Substitutions in a helical minibinder designed against AlpA

The target was the prophage CP4-57 regulatory protein AlpA of Enterobacterales, with the sequence: MIETFDDFLSETVPDGFGGMSERRYVWSHLRIEQARKVWLAAQRAAKANRQQTEATFDATRFMGYEEMEKRLNKSRTTIWRMIKKGEFPKPKVTKGGLFLGWSEESYNRWVELQNN

The starting design was a 71-residue minibinder: SMSELEKVYSQLEVVLKALEELLDEADSKKGKKALKKAIKKIRKEMKKIKDSGKYVNFNAIVLDVLRILMA

Computed backbone of the complex, before any changes:
Amino acid sequence: MIETFDDFLSETVPDGFGGMSERRYVWSHLRIEQARKVWLAAQRAAKANRQQTEATFDATRFMGYEEMEKRLNKSRTTIWRMIKKGEFPKPKVTKGGLFLGWSEESYNRWVELQNN
Amino acid sequence: SMSELEKVYSQLEVVLKALEELLDEADSKKGKKALKKAIKKIRKEMKKIKDSGKYVNFNAIVLDVLRILMA
Repeated sequence: MIETFDDFLSETVPDGFGGMSERRYVWSHLRIEQARKVWLAAQRAAKANRQQTEATFDATRFMGYEEMEKRLNKSRTTIWRMIKKGEFPKPKVTKGGLFLGWSEESYNRWVELQNN
Repeated sequence: SMSELEKVYSQLEVVLKALEELLDEADSKKGKKALKKAIKKIRKEMKKIKDSGKYVNFNAIVLDVLRILMA
């Protein structure tokens, strides 16, 4: 399994002399450094995207009533009644009263409770 | 899911940009050829996501790209 750039360089490959050698010994420093830059860019993208997705998930992946109506196959009035009865989680609202809705996590947690 | 596909697409854009920067810096014919092939691979994977919503794992794509650069 390749988990690090060092693991990638440790793979044995044809060495051009009829044998097999570790990749790090077959290729020039220039080519290795190009590959390293690509690997590092990929790692930064994965890390940054995780941080951005987590923040975005909390802020921009809120579902409104329209989307929740589709998922539950129920009217907005029915969903509102379920909320009042404690049968469905309350939507998130900011301190200033701005309606945000339900996060994907909040909905999935509720679904799991229904099935288990 | 849609957010997972969007995540992978944006990750591929970062890798594509890194490859394009390396191509601009390259001064050998062999180096440019390998970089162009890697760029084509990334663009093909991005097109696959855009056209059909199907993709392979991001790490697997990155490893394929590295193998192309060092083929």

The site centred on a helical stretch of AlpA from Arg31 to Thr53. Binder helix 1 lay along this stretch, while helix 3 and the tail beyond it also reached target Ile2, Phe8, Glu11, Arg23 and Trp27. Binding was never measured, and all structures and effects described here were computed predictions. Each mutant was built on and compared with the template, the best design at that point.

The first mutant combined V15F in helix 1 with F58K in helix 3, replacing two residues that rested on target Ala42. The predicted effect was strongly negative, and no reliable complex emerged. Either a bulky ring or a charge may have been hard to accommodate against this small, nonpolar residue.

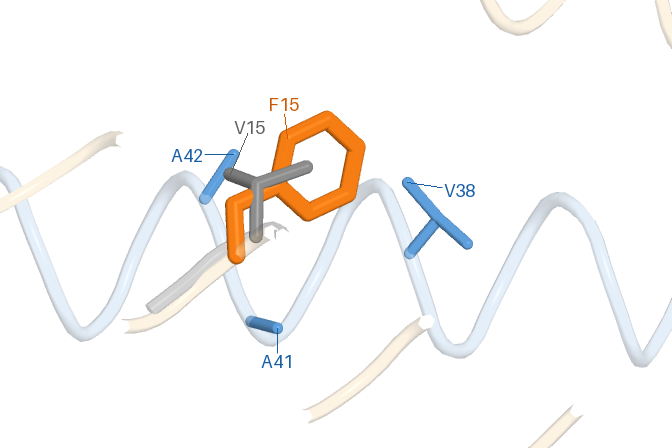
V15F beside target Val38, Ala41 and Ala42, with the old side chain gray, the new one orange and target residues blue. Dashes in these pictures mark polar contacts in a single prediction; only those that persist from model to model count as bonds in the text.

K7Y replaced a helix 1 lysine that lay against target Asn49 and Thr53 and made a backbone hydrogen bond to Asn49. Its predicted effect was negative. The tyrosine still touched Asn49 and hydrogen-bonded to target Gln52, which apparently did not compensate for losing the backbone bond and the Thr53 contact.

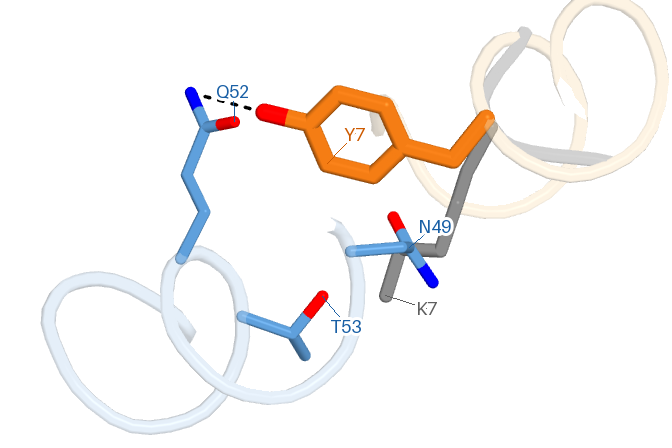
K7Y with target Asn49, Gln52 and Thr53.

V14I enlarged a helix 1 valine lying on target Ala41 and Ala45, while F58M replaced the ring on target Ala42. The predicted effect was large and negative, leaving the binder's placement uncertain. Both substitutions preserved hydrophobicity, so shape may have mattered on this alanine-rich surface.

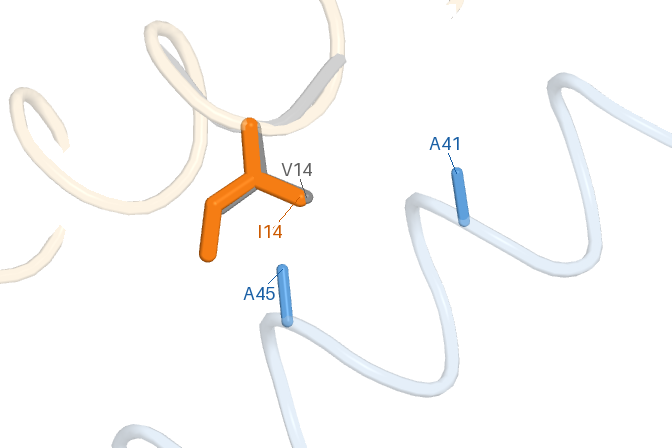
V14I with target Ala41 and Ala45.

F58M was next paired with V15L, altering two contacts with target Ala42. This too had a strongly negative predicted effect and gave no dependable arrangement. Loss of binder Phe58 was a plausible common cause in these double mutants, although it was never tested alone.

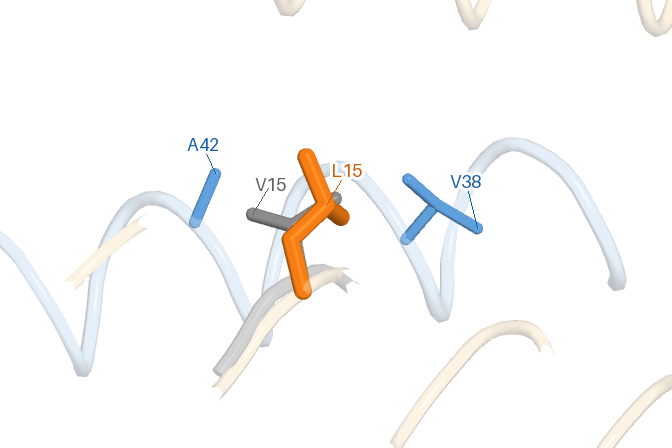
V15L with target Val38 and Ala42.

In helix 2, L35F replaced a leucine that only grazed target Gln34. The predicted effect was positive, and the mutant became the template. The phenylalanine settled against Gln34, probably because its larger ring spanned a gap that leucine left open. Binder Lys7 also gained a hydrogen bond to target Thr53.

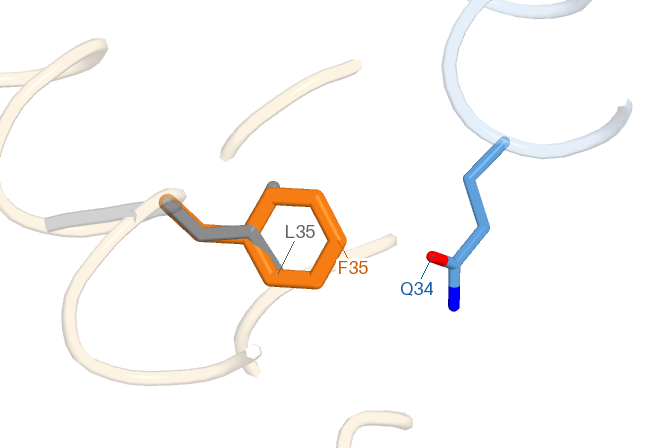
L35F with target Gln34.

L63A shortened the helix 3 residue in contact with target Ile2. On its own it had a strongly negative predicted effect. The binder could no longer be placed with confidence, suggesting that the leucine supplied important hydrophobic contact near the target's N-terminus.

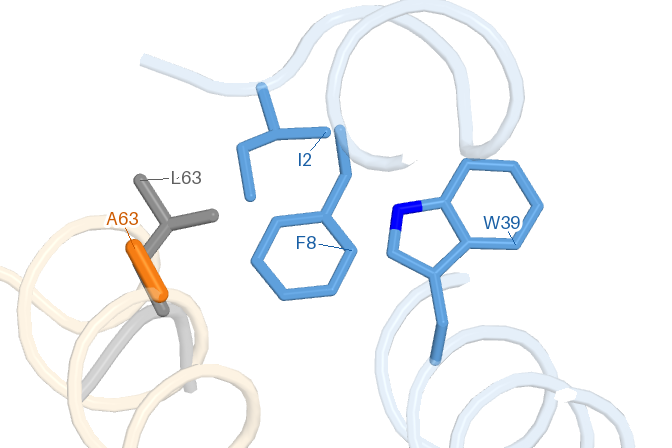
L63A with target Ile2, Phe8 and Trp39.

K50M changed a helix 2 lysine touching target Leu98, and K54R a loop lysine with no stable partner. The predicted effect was neutral, and the template was kept. The binder shifted, bringing its Met50 against target Trp80, Arg81, Lys84 and Lys85. Binder Glu6 and Tyr9 also reached Trp80, and Glu6 formed a salt bridge with target Arg76. These gains may have been offset by helix 1 losing contacts with target Asn49 and Thr53.

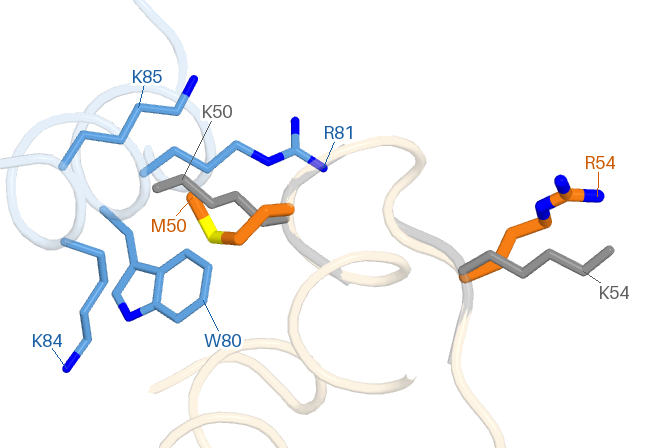
K50M and K54R with target Trp80, Arg81, Lys84 and Lys85.

S3R lengthened a helix 1 residue that had no persistent contact. The prediction was essentially unchanged, and the substitution was set aside. The arginine reached target Phe57 and binder Gln11 met target Ala46, but the hydrogen bond to target Thr53 disappeared, perhaps an even exchange.

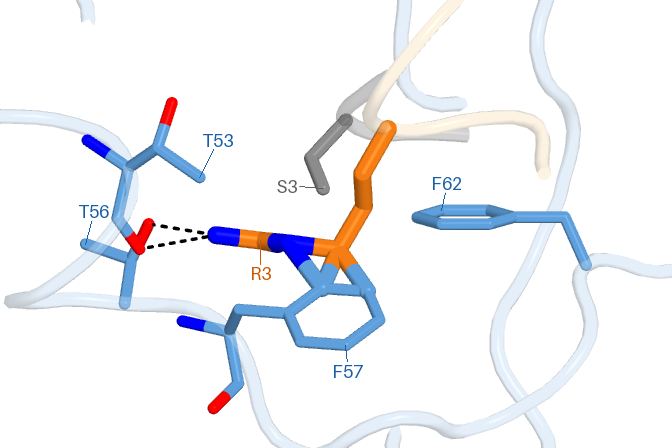
S3R with target Thr53, Thr56, Phe57 and Phe62.

Within helix 1, M2P replaced a methionine lying on target Phe62 and Leu100, and L22A a leucine on target Gln34. Together they had a negative predicted effect. Neither new residue held a contact, so lost packing was a likely cause, although proline could also have disturbed the helix.

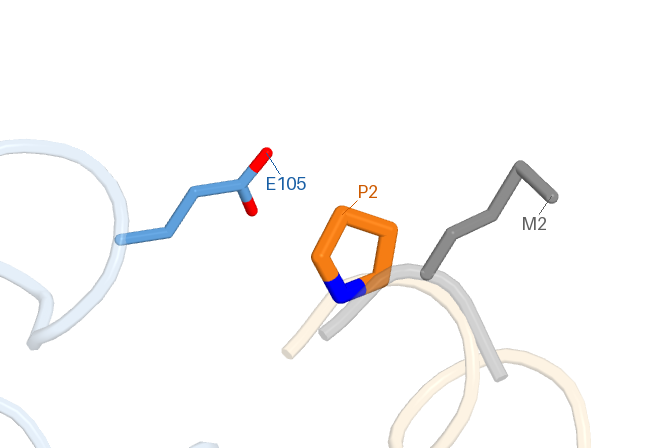
M2P with target Glu105.

K50R retained the charge of the lysine beside target Leu98. With a neutral predicted effect, it was not adopted. The binder shifted, the arginine found no lasting partner and the bond to target Thr53 was again lost, suggesting that neither that bond nor the Leu98 contact contributed much.

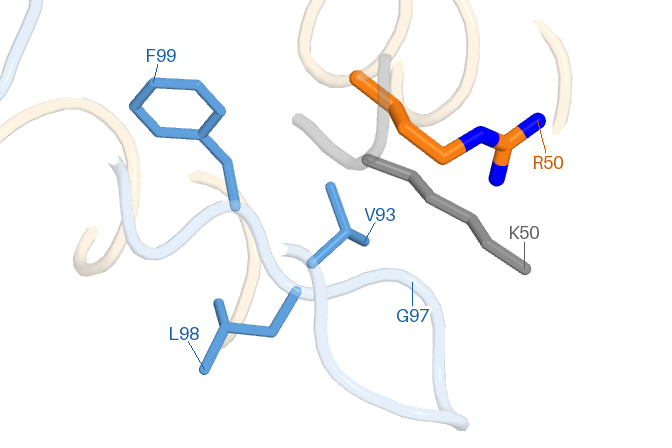
K50R with target Val93, Gly97, Leu98 and Phe99.

S1V at the N-terminus and D51W in helix 2 replaced polar residues that made no consistent contact with AlpA. The predicted effect was negative. Neither replacement engaged the target, so the contacts offered no explanation.

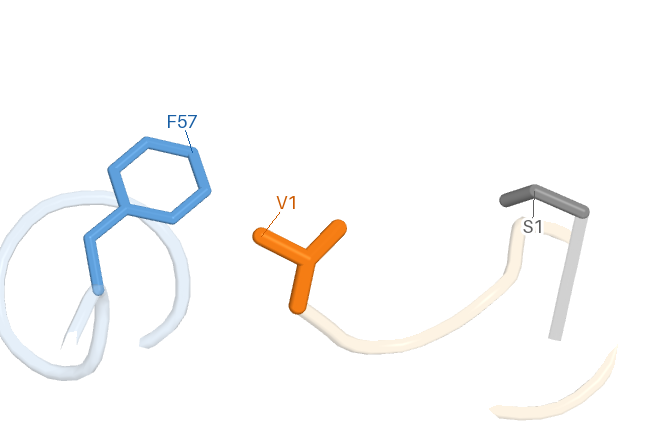
S1V with target Phe57.

A18M and E20Q both fell in helix 1, where the alanine just brushed target Ala41 and the glutamate had no regular partner. The pair had a positive predicted effect and entered the template. Binder Met18 extended across target Lys37, Val38 and Ala41, while Gln20 stayed free. The binder also shifted, its Gln11 gaining contact with target Ala46 and a hydrogen bond to target Asn49. Methionine filling unused space was the likelier cause, but the substitutions were not separated.

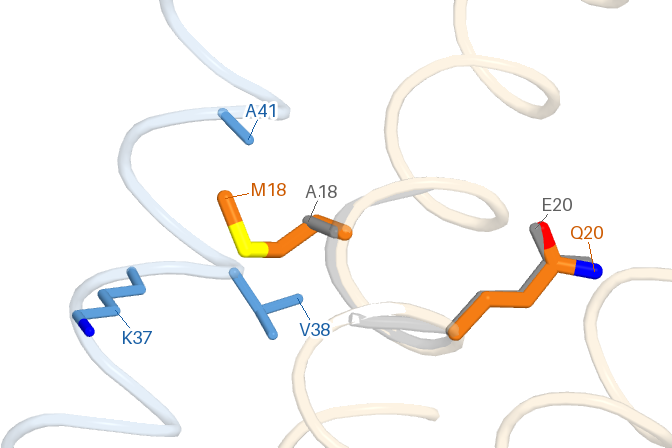
A18M and E20Q with target Lys37, Val38 and Ala41.

Q11S shortened the glutamine now contacting target Ala45, Ala46 and Asn49, and L22R replaced the leucine on target Gln34. A large negative effect was predicted, with no trustworthy complex. Serine may have been too short to maintain the glutamine's contacts, or arginine ill suited to the leucine's place.

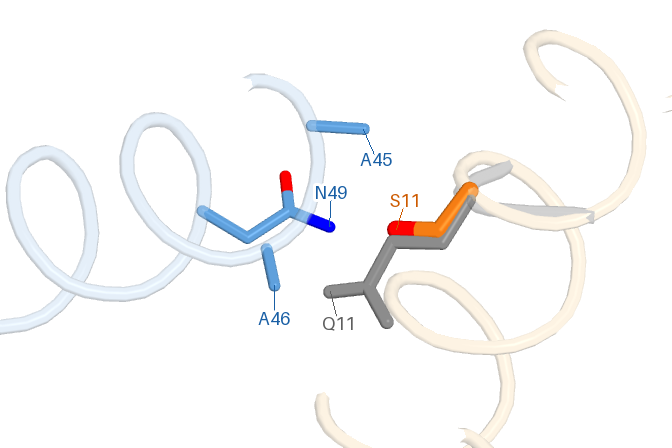
Q11S with target Ala45, Ala46 and Asn49.

G31S added a side chain in helix 2, where glycine made marginal contact with target Arg31. The predicted effect was neutral, leaving the template unchanged. Serine hydrogen-bonded to the arginine, but may simply have replaced equivalent bonds to water.

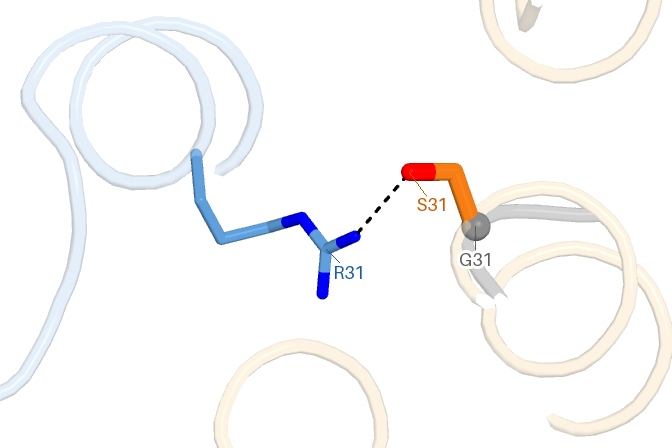
Binder G31S with target Arg31.

K7S removed the lysine bonded to target Asn49 and Thr53, while L69V altered a helix 3 residue with a backbone hydrogen bond to target Arg31. Their predicted effect was negative. Valine kept that bond and touched target Ala35, but serine scarcely reached Asn49. Binder Gln11 also lost its bond to Asn49, and binder Leu66 its contact with target Phe5. Loosening around Asn49 would fit the K7Y result, though valine, a poorer helix former, may have contributed.

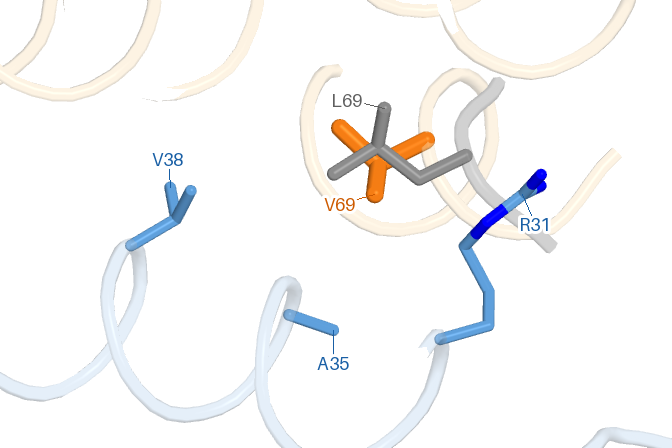
L69V with target Arg31, Ala35 and Val38.

S10N in helix 1 and A71P at the C-terminus changed residues that lightly touched target Asn49 and Trp27, respectively. The predicted effect was positive, and both were carried forward. The asparagine remained peripheral, whereas proline lay against Trp27 and made a backbone hydrogen bond to it, replacing one from binder Met70. Proline rings often pack well on aromatic faces, which may explain the gain, although S10N could have shared in it.

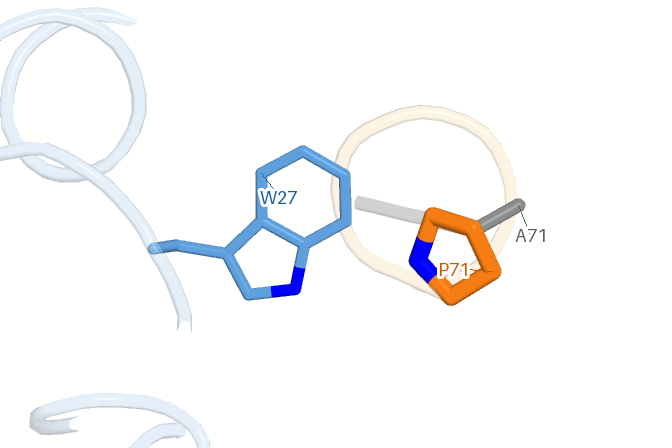
A71P with target Trp27.

L19R in helix 1 and V62S in helix 3 replaced residues covering target Val38 and Ala42, respectively. The predicted effect was strongly negative, and the complex could not be modelled reliably. Charged or polar groups were probably poor partners for this hydrophobic patch.

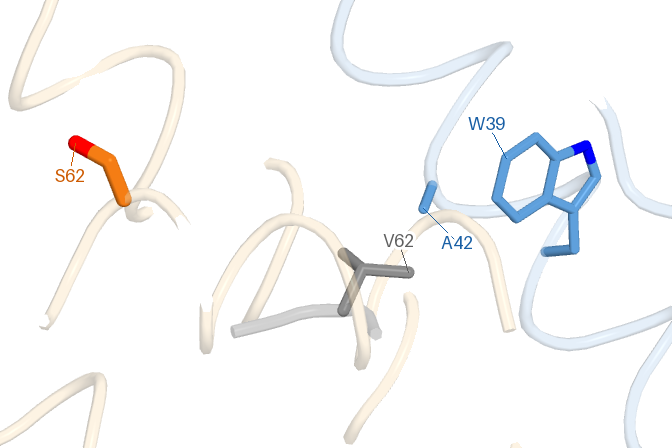
V62S with target Trp39 and Ala42.

L63V and L69Y changed the helix 3 leucines that touched target Ile2 and bonded to target Arg31. A negative effect was predicted. Both interactions survived, and tyrosine added packing against target Arg31 and Ala35, but binder Met70 lost contact with Ala35. The ring may have displaced the methionine, or the shorter valine covered Ile2 less well.

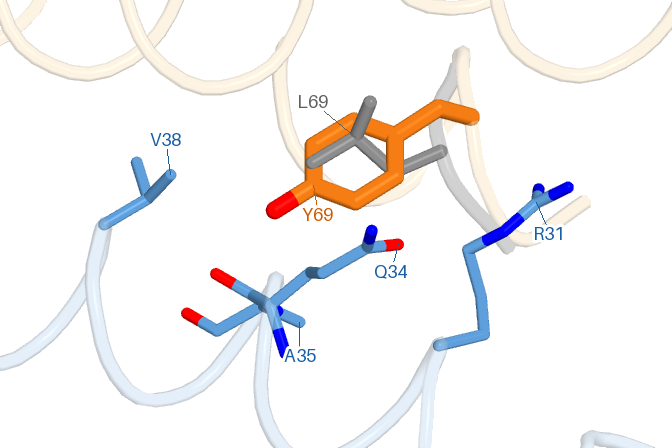
L69Y with target Arg31, Gln34, Ala35 and Val38.

M18E replaced the methionine spanning target Lys37, Val38 and Ala41, and P71A reverted the proline on target Trp27. The combination had a negative predicted effect. Glutamate touched the same residues as methionine, but alanine hardly reached Trp27, and binder Gln11 lost its contact with target Ala46 and its bond to target Asn49. The cost could have come from removing proline or from placing a carboxylate on a largely nonpolar surface, despite the nearby lysine.

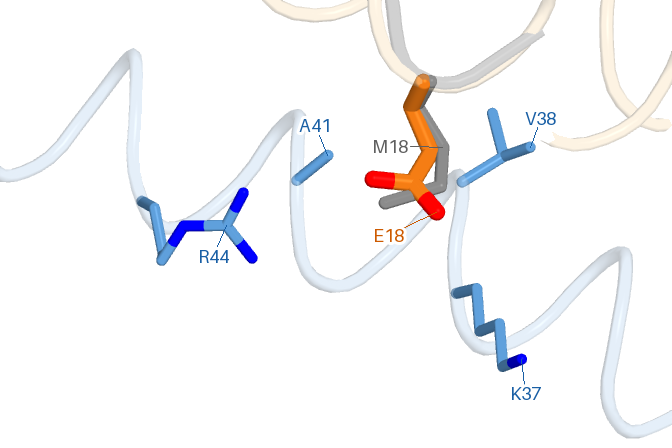
M18E with target Lys37, Val38, Ala41 and Arg44.

The best design carried S10N, A18M, E20Q, L35F and A71P, whose combined predicted effect relative to the start was strongly positive. Its interface was modelled with confidence, and its sequence was: SMSELEKVYNQLEVVLKMLQELLDEADSKKGKKAFKKAIKKIRKEMKKIKDSGKYVNFNAIVLDVLRILMP

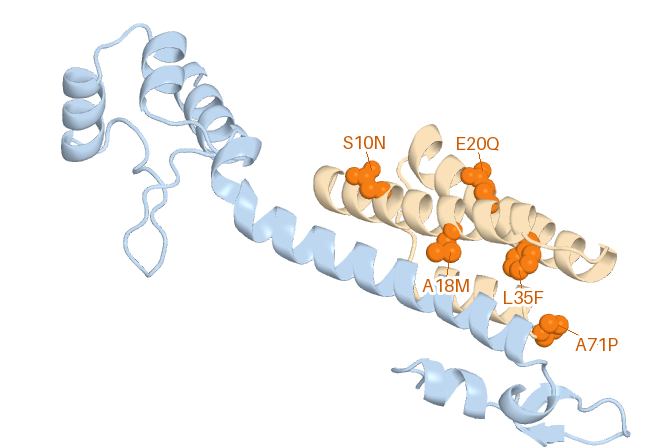
The final complex, with AlpA pale blue, the binder pale orange and side chains that differ from the start shown as orange spheres.

Overall, the predictions favored close hydrophobic coverage of the target helix around Val38, Ala41, Ala42 and Ala45. The binder supplied this with compact valines at 14, 15 and 62, leucines at 19 and 66, an aromatic ring at 58 and a long, uncharged methionine at 18. Binder Leu22 and Phe35 provided nonpolar bulk against target Gln34, as Leu63 did against target Ile2. At one end of the site, the favored design used the long polar side chains of Lys7 and Gln11 to meet target Asn49. At the other, binder Met70 nestled among target Phe8, Trp27 and Ile32, binder Pro71 rested on Trp27, and binder Arg67 paired with target Glu11.

The predictions disfavored mutants that reshaped the contacts with the central alanines, put charge on the hydrophobic patch, or shortened binder residues 7, 11, 22 or 63, although much of this evidence came from paired substitutions. Extra contacts from positions 3, 31 and 50 brought no net benefit. The favored changes preserved the existing core and turned glancing contacts beside it into fuller nonpolar packing.